Designing a minibinder against Immediate-early protein 2

The target is Immediate-early protein 2 from Streptomyces, or possibly one domain of it: MPDYDALMPVIRIVHRTFLPPSEAWLRLTDWERHGAQVPLTRTIVTTAPPNGAGTVFTARTGVGRITFDDPMEVVLWQPPTPGAPGTPGLVRLEKRGRTVTGWAEIEVRPVPAGGSEVHWRESLRVRPLPRFLDPLVTAAGRVFFGRALRGLLRP

The starting design is a minibinder of 92 residues: NKKLIKKLTKKLIKYIKKIFPIIAKAVKIDSKMDATAAAGPSAANLAELAKLEAQFDKTLFPLEVQIEKFLVTLEKWKDAVEEEEKAERANN

The predicted pose of the binder on its target:
Amino acid sequence: MPDYDALMPVIRIVHRTFLPPSEAWLRLTDWERHGAQVPLTRTIVTTAPPNGAGTVFTARTGVGRITFDDPMEVVLWQPPTPGAPGTPGLVRLEKRGRTVTGWAEIEVRPVPAGGSEVHWRESLRVRPLPRFLDPLVTAAGRVFFGRALRGLLRP
Amino acid sequence: NKKLIKKLTKKLIKYIKKIFPIIAKAVKIDSKMDATAAAGPSAANLAELAKLEAQFDKTLFPLEVQIEKFLVTLEKWKDAVEEEEKAERANN
């Protein structure tokens, strides 16, 4: 289903953590833990470990038989590398379902003073919802992805 | 089915009106958490973050019920629209 109004707003969240980049990366890419951070949501990983390019998982939100599935595929997988200089981690997800369309990226940047700076970028459209709800969907996404980010990185 | 569609649409709007203030309040709390985190990891700031996180969770607690009601109503609305479309095709 093409969406010719592809100018959907990008949700951008930046979060600083004391976790080193390798640890932040492991937490942020533990896909099974993502669902616990969002109400009415669970995550189902359908590909065999280890995680990497080609990993597929579904975030399922809903109750009973009324569900919104958001299957995603990892299309770019660049774990952070240690060293001087170390390199940032980057993962890109493409949404593969018909109900929720868009993409997500998570970037883990080393901070010279220690720790990591995490950048979460996401664009999504929930197709069953009328378009006039798009500002609400964007605002809710900002809130829930921010909560998920903080929950995954909590010590 | 046109009457049912109108009734269900009004219910959908009602649930959106209940959801909107919850999200708006959560956005405000999220902004305060961002500002507190940006001020640095002092003991005072970490205590304030913990307080704001508890307030955030409390604000979001009723949201699940309203989303559930909205989703149930949305399914009924979709069914009613599909039945109305079938009836209109049958009359042509």

The structures and outcomes below are all computed, and real binding may differ.

The binder lays two helices against the target. On helix 1, Ile16, Phe20, Ile23, Ala26 and Val27 follow a hydrophobic stretch of target helix from Leu133 to Val143. On helix 2, Leu60 and Leu63 meet target Phe144, and later residues reach target Leu40, Val63, Ile66, Phe68 and Leu129. Nearer the loop joining its helices, the binder's Asp30, Asp34, Glu53 and Asp57 form salt bridges with a basic patch made of target Arg142, Arg147, Arg150 and Arg154. Each design makes one mutation in the running best, which at first is this starting design.

1. Phe20→Ala is compared with the running best, and its predicted binding is far better. Both the old ring and the new methyl group rest against target Leu136 from helix 1. Since the partner stays the same, a reasonable inference is that phenylalanine is too bulky for the gap and alanine lets the helices fit more comfortably. Ala20 is carried forward.

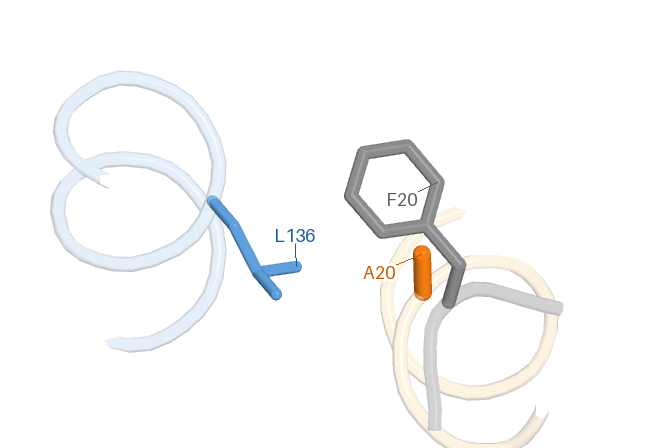
Phe20→Ala beside target Leu136, with the old side chain in gray, the new one in orange and the target in blue. Each close-up shows one of several predicted models, with close polar atoms joined by dashes; the text follows the consensus of the predictions, so the two can differ.

2. Met33→Asp versus the running best: the variant is predicted to bind far more weakly. Met33, on helix 1, lies against target Arg150, whereas the aspartate design cannot be placed reliably on the target. An acid beside an arginine sounds attractive, but arginine also has a hydrocarbon stem, which a longer nonpolar side chain probably covers better. Met33 stays.

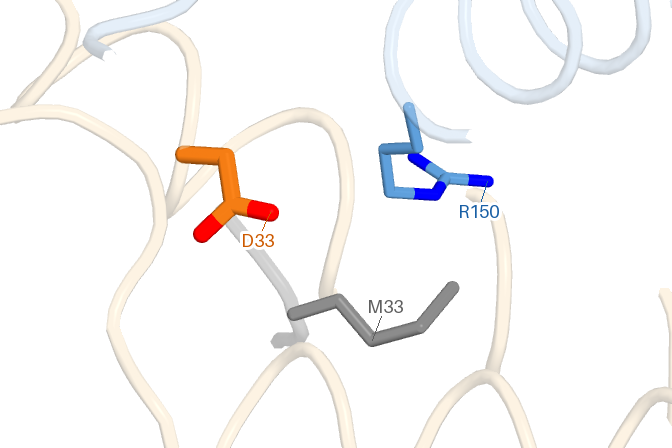
Met33→Asp beside target Arg150, with the variant laid onto the earlier design's pose.

3. With Glu64→Trp, the modelled binder falls far short of the running best. Glu64, on helix 2, sits against Pro39 and Leu40 in a target loop. Tryptophan keeps Pro39 but trades Leu40 for target Phe144. A new aromatic neighbor does not guarantee a better fit, and the rigid indole may be too large to settle beside this loop. The mutation is dropped.

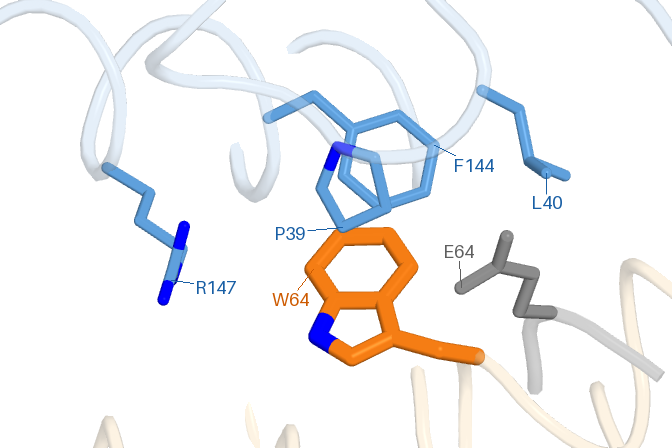
Glu64→Trp among target Pro39, Leu40, Phe144 and Arg147.

4. In the model, Phe70→Lys leaves the binder worse at binding the target. The phenylalanine on helix 2 covers target Leu129, while lysine finds no lasting partner. Binder Ile13 gains target Pro130 and binder Ile16 gains target Leu129 and Leu136, but Leu60 and Glu64 on helix 2 lose target Phe144 and Leu40, respectively. A charged side chain is probably poor cover for a leucine, and Phe70 is kept.

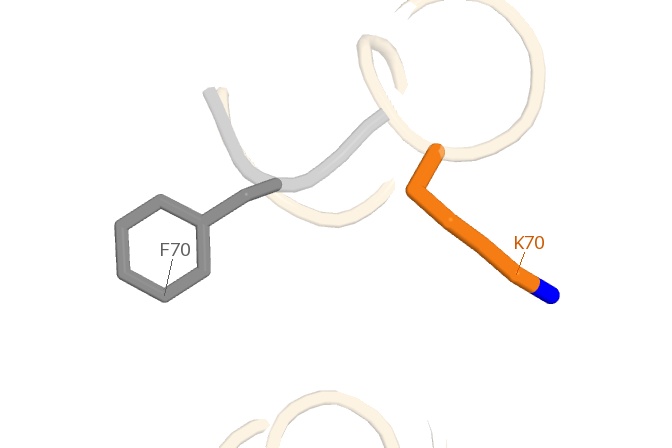
Phe70→Lys with the old binder laid onto the new pose and no target residue near enough to draw.

5. The Glu75→Leu form is predicted to perform worse than the running best. Glu75, late in helix 2, touches target Ile66, and leucine reaches both Ile66 and Phe68. Binder Ile67 also gains target Phe144. Farther back along the helix, however, Asp57 loses its salt bridge to target Arg147 and Leu60 leaves target Phe144. Those distant losses may outweigh the local gain, so Glu75 remains.

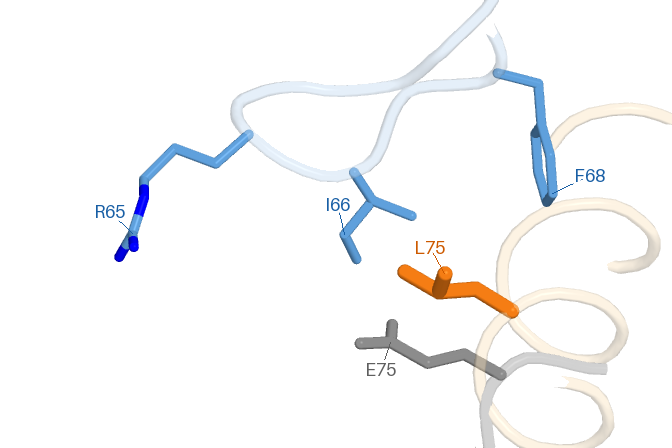
Glu75→Leu beside target Arg65, Ile66 and Phe68.

6. If we introduce Glu68→Gly, we see tighter predicted binding. The glutamate on helix 2 leans on target Val63, while glycine only grazes target Leu40 and Val63. Glycine usually costs a helix some stability, but here it removes both bulk and charge from a nonpolar surface, and either could account for the benefit. Gly68 joins Ala20 in the running best.

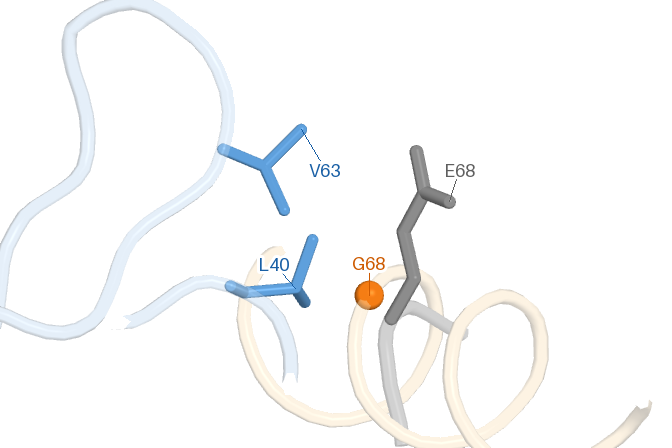
Glu68→Gly beside target Leu40 and Val63.

7. Set against the running best, Leu60→Asp has far worse computed binding. Leu60 extends from helix 2 onto target Val143 and Phe144, and with aspartate there is no dependable bound arrangement. The likely reason is that a carboxylate must give up its water to sit on these hydrophobic side chains, which offer it no hydrogen bonds in return. Leu60 stays.

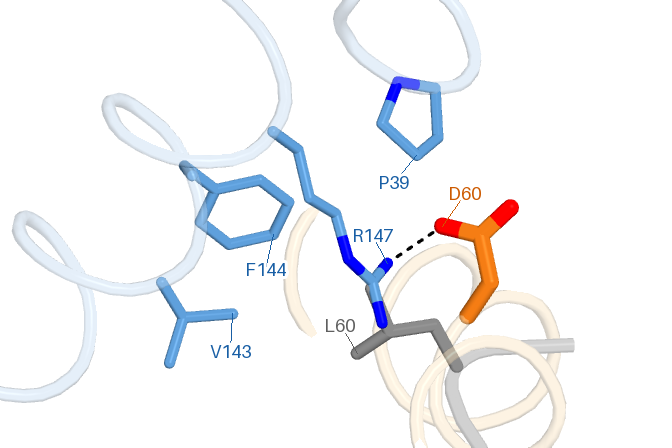
Leu60→Asp among target Pro39, Val143, Phe144 and Arg147.

8. Ile16→Leu versus the running best: the variant is expected to bind more weakly. Isoleucine on helix 1 meets target Leu133, and leucine adds target Leu129 and Leu136. Binder Leu12, Ile13 and Leu74 also gain target Pro128, Pro130 and Thr99, respectively. Yet binder Met33 loses target Arg150, and binder Leu60 loses target Phe144. The different branching seems to favor one end of the interface at the expense of more valuable packing elsewhere. Ile16 is kept.

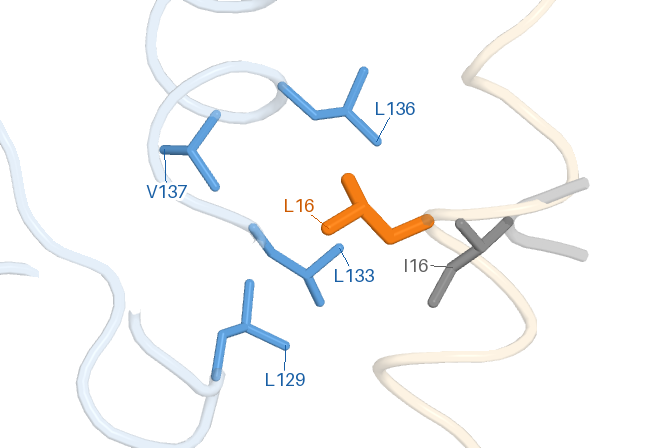
Ile16→Leu among target Leu129, Leu133, Leu136 and Val137.

9. With Asp30→Trp, the binder is predicted to underperform the running best by a wide margin. Asp30, on helix 1, forms salt bridges with target Arg142 and Arg150. The tryptophan design has no trustworthy placement, so its contacts cannot be read. Charge and shape change together here, and one possibility is that the broad double ring finds no room against the target helix. Asp30 remains.

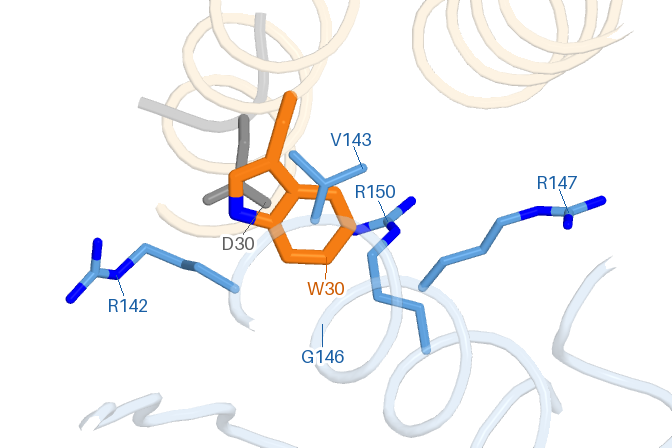
Asp30→Trp among target Arg142, Val143, Gly146, Arg147 and Arg150.

10. In the model, Ala20→Ile makes the binder worse at binding the target. Isoleucine touches target Leu136 just as alanine does, but on the other binder helix Leu60 loses target Phe144. Taken with the phenylalanine result, this suggests that a large side chain at position 20 hinders the way the whole binder sits. Ala20 is retained.

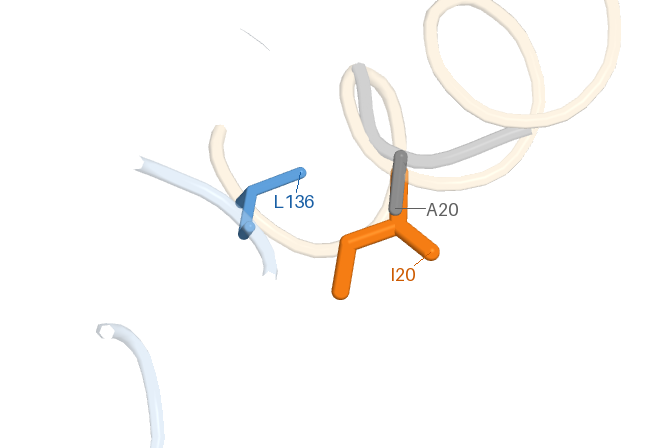
Ala20→Ile beside target Leu136.

11. The Asp30→Tyr form is predicted to perform on a par with the running best. The salt bridges from this position to target Arg142 and Arg150 disappear, and tyrosine lies against target Gly146, where the lack of a side chain leaves space. The charge therefore looks replaceable, and tryptophan's trouble is more plausibly its size or shape. With nothing gained, Asp30 stays.

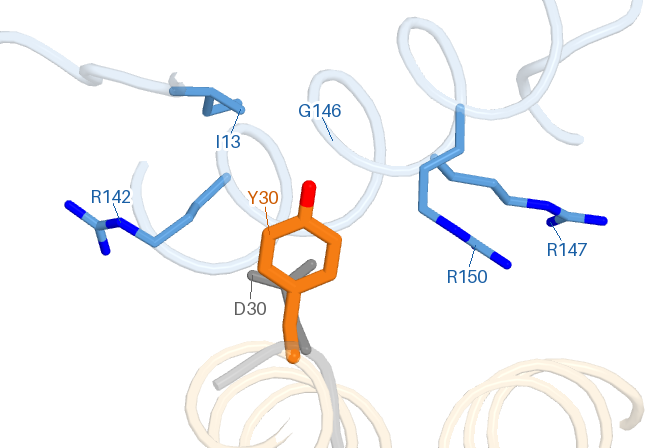
Asp30→Tyr among target Ile13, Arg142, Gly146, Arg147 and Arg150.

12. If we introduce Glu75→Phe, predicted binding holds steady. The ring rests on target Ile66, as the glutamate does. This position can thus accept a hydrophobic residue, and the earlier setback with leucine cannot be blamed simply on lost charge, although that design still had Glu68. The running best keeps Glu75.

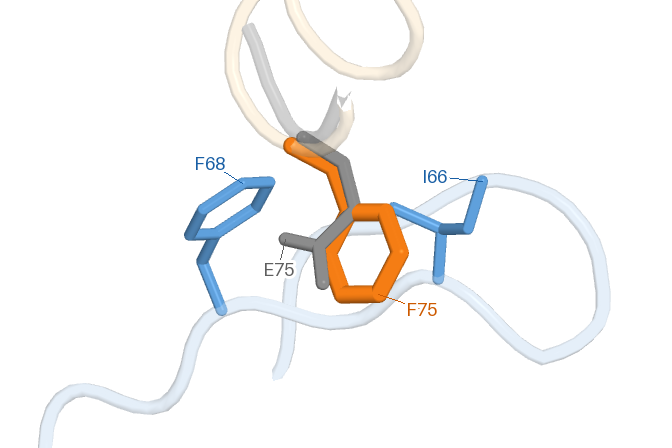
Glu75→Phe beside target Ile66 and Phe68.

13. Val27→Leu is compared with the running best, and its computed binding is about equivalent. Valine on helix 1 only brushes target Ala139 and Val143. The longer leucine sits against both and reaches target Arg142. The contacts do not explain why this fuller packing brings no benefit. Val27 stays.

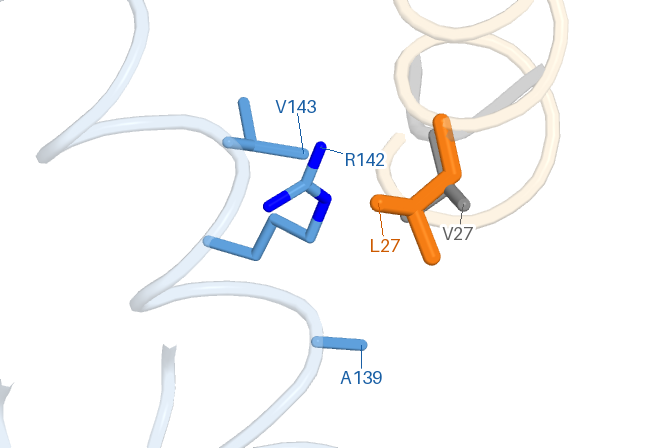
Val27→Leu beside target Ala139, Arg142 and Val143.

14. Met33→Asp versus a running best that now carries Gly68: the variant is predicted to bind far more weakly. As before, methionine lies along target Arg150 and the aspartate design has no reliable position on the target. Seeing this in both backgrounds strengthens the inference that a short, charged side chain is unsuitable here. Met33 is kept.

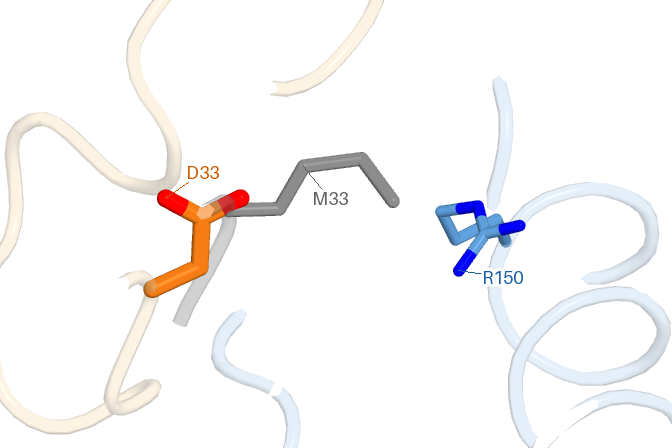
Met33→Asp beside target Arg150.

15. With Tyr15→Leu, the modelled binder performs like the running best. Neither side chain makes a persistent contact with the target from this spot on helix 1. Leucine is comfortable in a helix, so the swap presumably disturbs neither fold nor interface. Tyr15 remains.

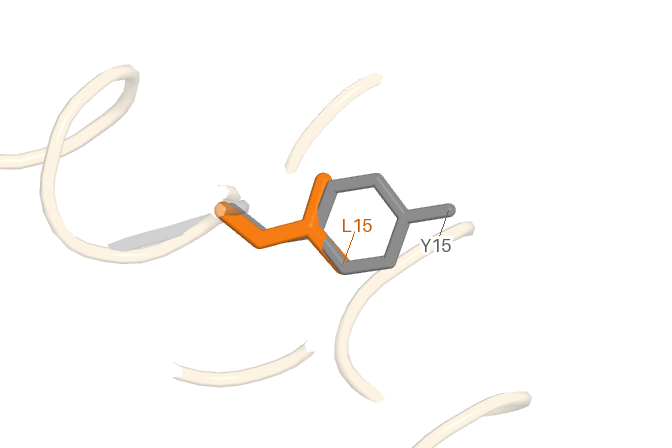
Tyr15→Leu, with no target residue near enough to draw.

16. In the model, Asp57→Arg leaves the binder far worse at binding the target. Asp57, on helix 2, forms a salt bridge with target Arg147, while arginine has no stable target partner. The mutation removes an attraction and puts a positive charge beside an already basic patch, where it is probably repelled. Asp57 is retained.

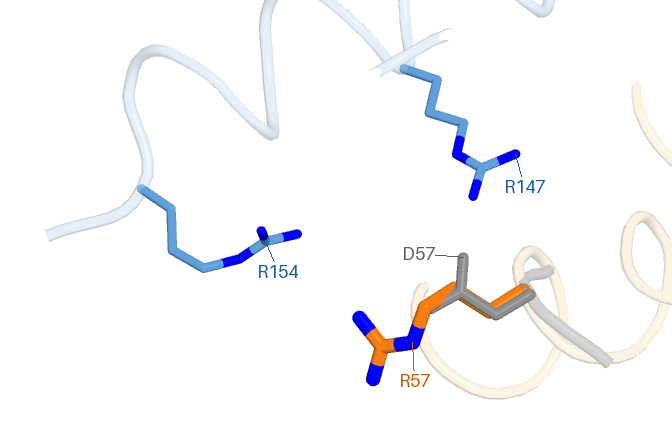
Asp57→Arg beside target Arg147 and Arg154.

17. The Met33→Leu form is expected to perform on a par with the running best. Leucine only skims target Arg150, where methionine makes fuller contact, and Pro41 in the binder's loop gains target Phe18. Set beside the aspartate results, this suggests that nonpolar character matters more at position 33 than methionine's exact reach. Met33 stays.

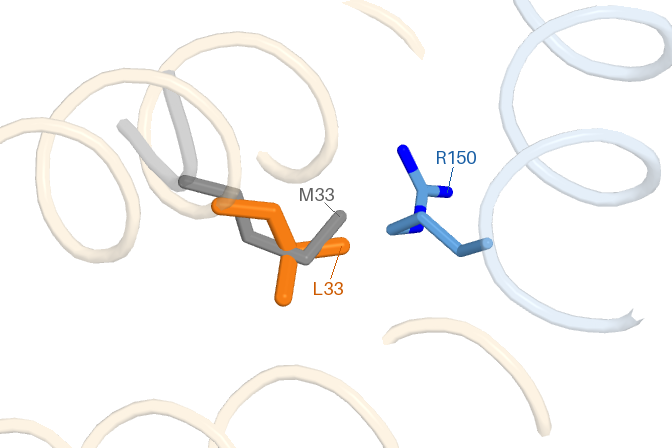
Met33→Leu beside target Arg150.

18. If we introduce Glu64→Gln, we see tighter predicted binding. Glutamate here touches only target Leu40. Glutamine hydrogen-bonds to the backbone of target Pro39 and to target Thr41, while nestling among target Pro39, Leu40, Thr61 and Phe144. The side chains are similar in size, but the amide can donate hydrogen bonds and has no charge to bury, which probably explains the gain. Binder Leu60 and Phe61 now reach target Pro39, and Leu60 exchanges target Val143 for Arg147. Binder Ala20 loses target Leu136, and binder Asp34 loses its salt bridge to target Arg142. Gln64 is carried forward.

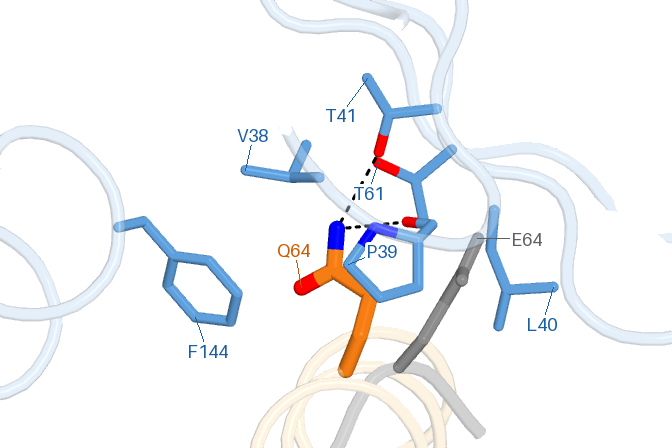
Glu64→Gln among target Val38, Pro39, Leu40, Thr41, Thr61 and Phe144, with the old binder laid onto the new pose.

The best design overall combines Phe20→Ala, Glu68→Gly and Glu64→Gln. It is predicted to bind far better than the start, and its interface is modelled with confidence.

Its sequence is: NKKLIKKLTKKLIKYIKKIAPIIAKAVKIDSKMDATAAAGPSAANLAELAKLEAQFDKTLFPLQVQIGKFLVTLEKWKDAVEEEEKAERANN

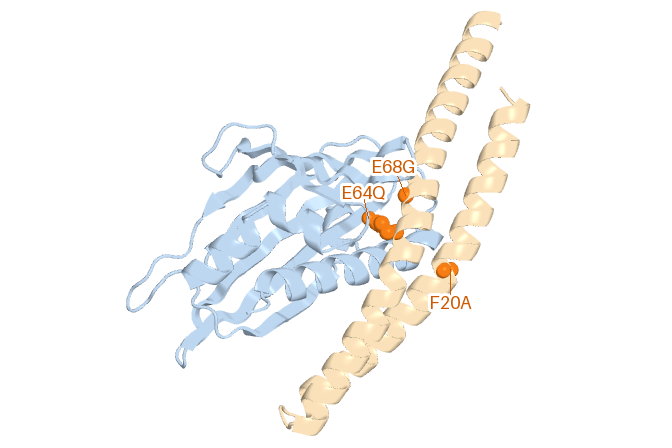
The whole final complex, with the target in pale blue, the binder in pale orange and the side chains that differ from the start as orange spheres.

The predictions favor a binder that covers this target's hydrophobic surface with nonpolar side chains of the right shape. Leu60 on target Phe144 appears central, since that contact is lost in several poorer designs. Phe70 on target Leu129 and Ile16 on target Leu133 are both preferred to their replacements, and position 33 accepts methionine or leucine beside target Arg150. Among the polar positions, the predictions favor an acid at 57, facing target Arg147, and a neutral amide at 64 that can hydrogen-bond to target Pro39 and Thr41. The final model also pairs binder Glu75, Asp79 and Glu82 with target Arg98, though no design isolates the value of those salt bridges.

Small residues are favored at position 20, near target Leu136, and at 68, near target Leu40 and Val63. There is some latitude elsewhere, as leucine at 15 or 27, tyrosine at 30 and phenylalanine at 75 each change little. The predictions argue against aspartate at 33 or 60, a positive charge at 57 or 70, tryptophan at 30 or 64, bulk at 20, and leucine at 16 or 75. Extra local contacts are not enough on their own, particularly when packing in the middle of the interface is lost along the way.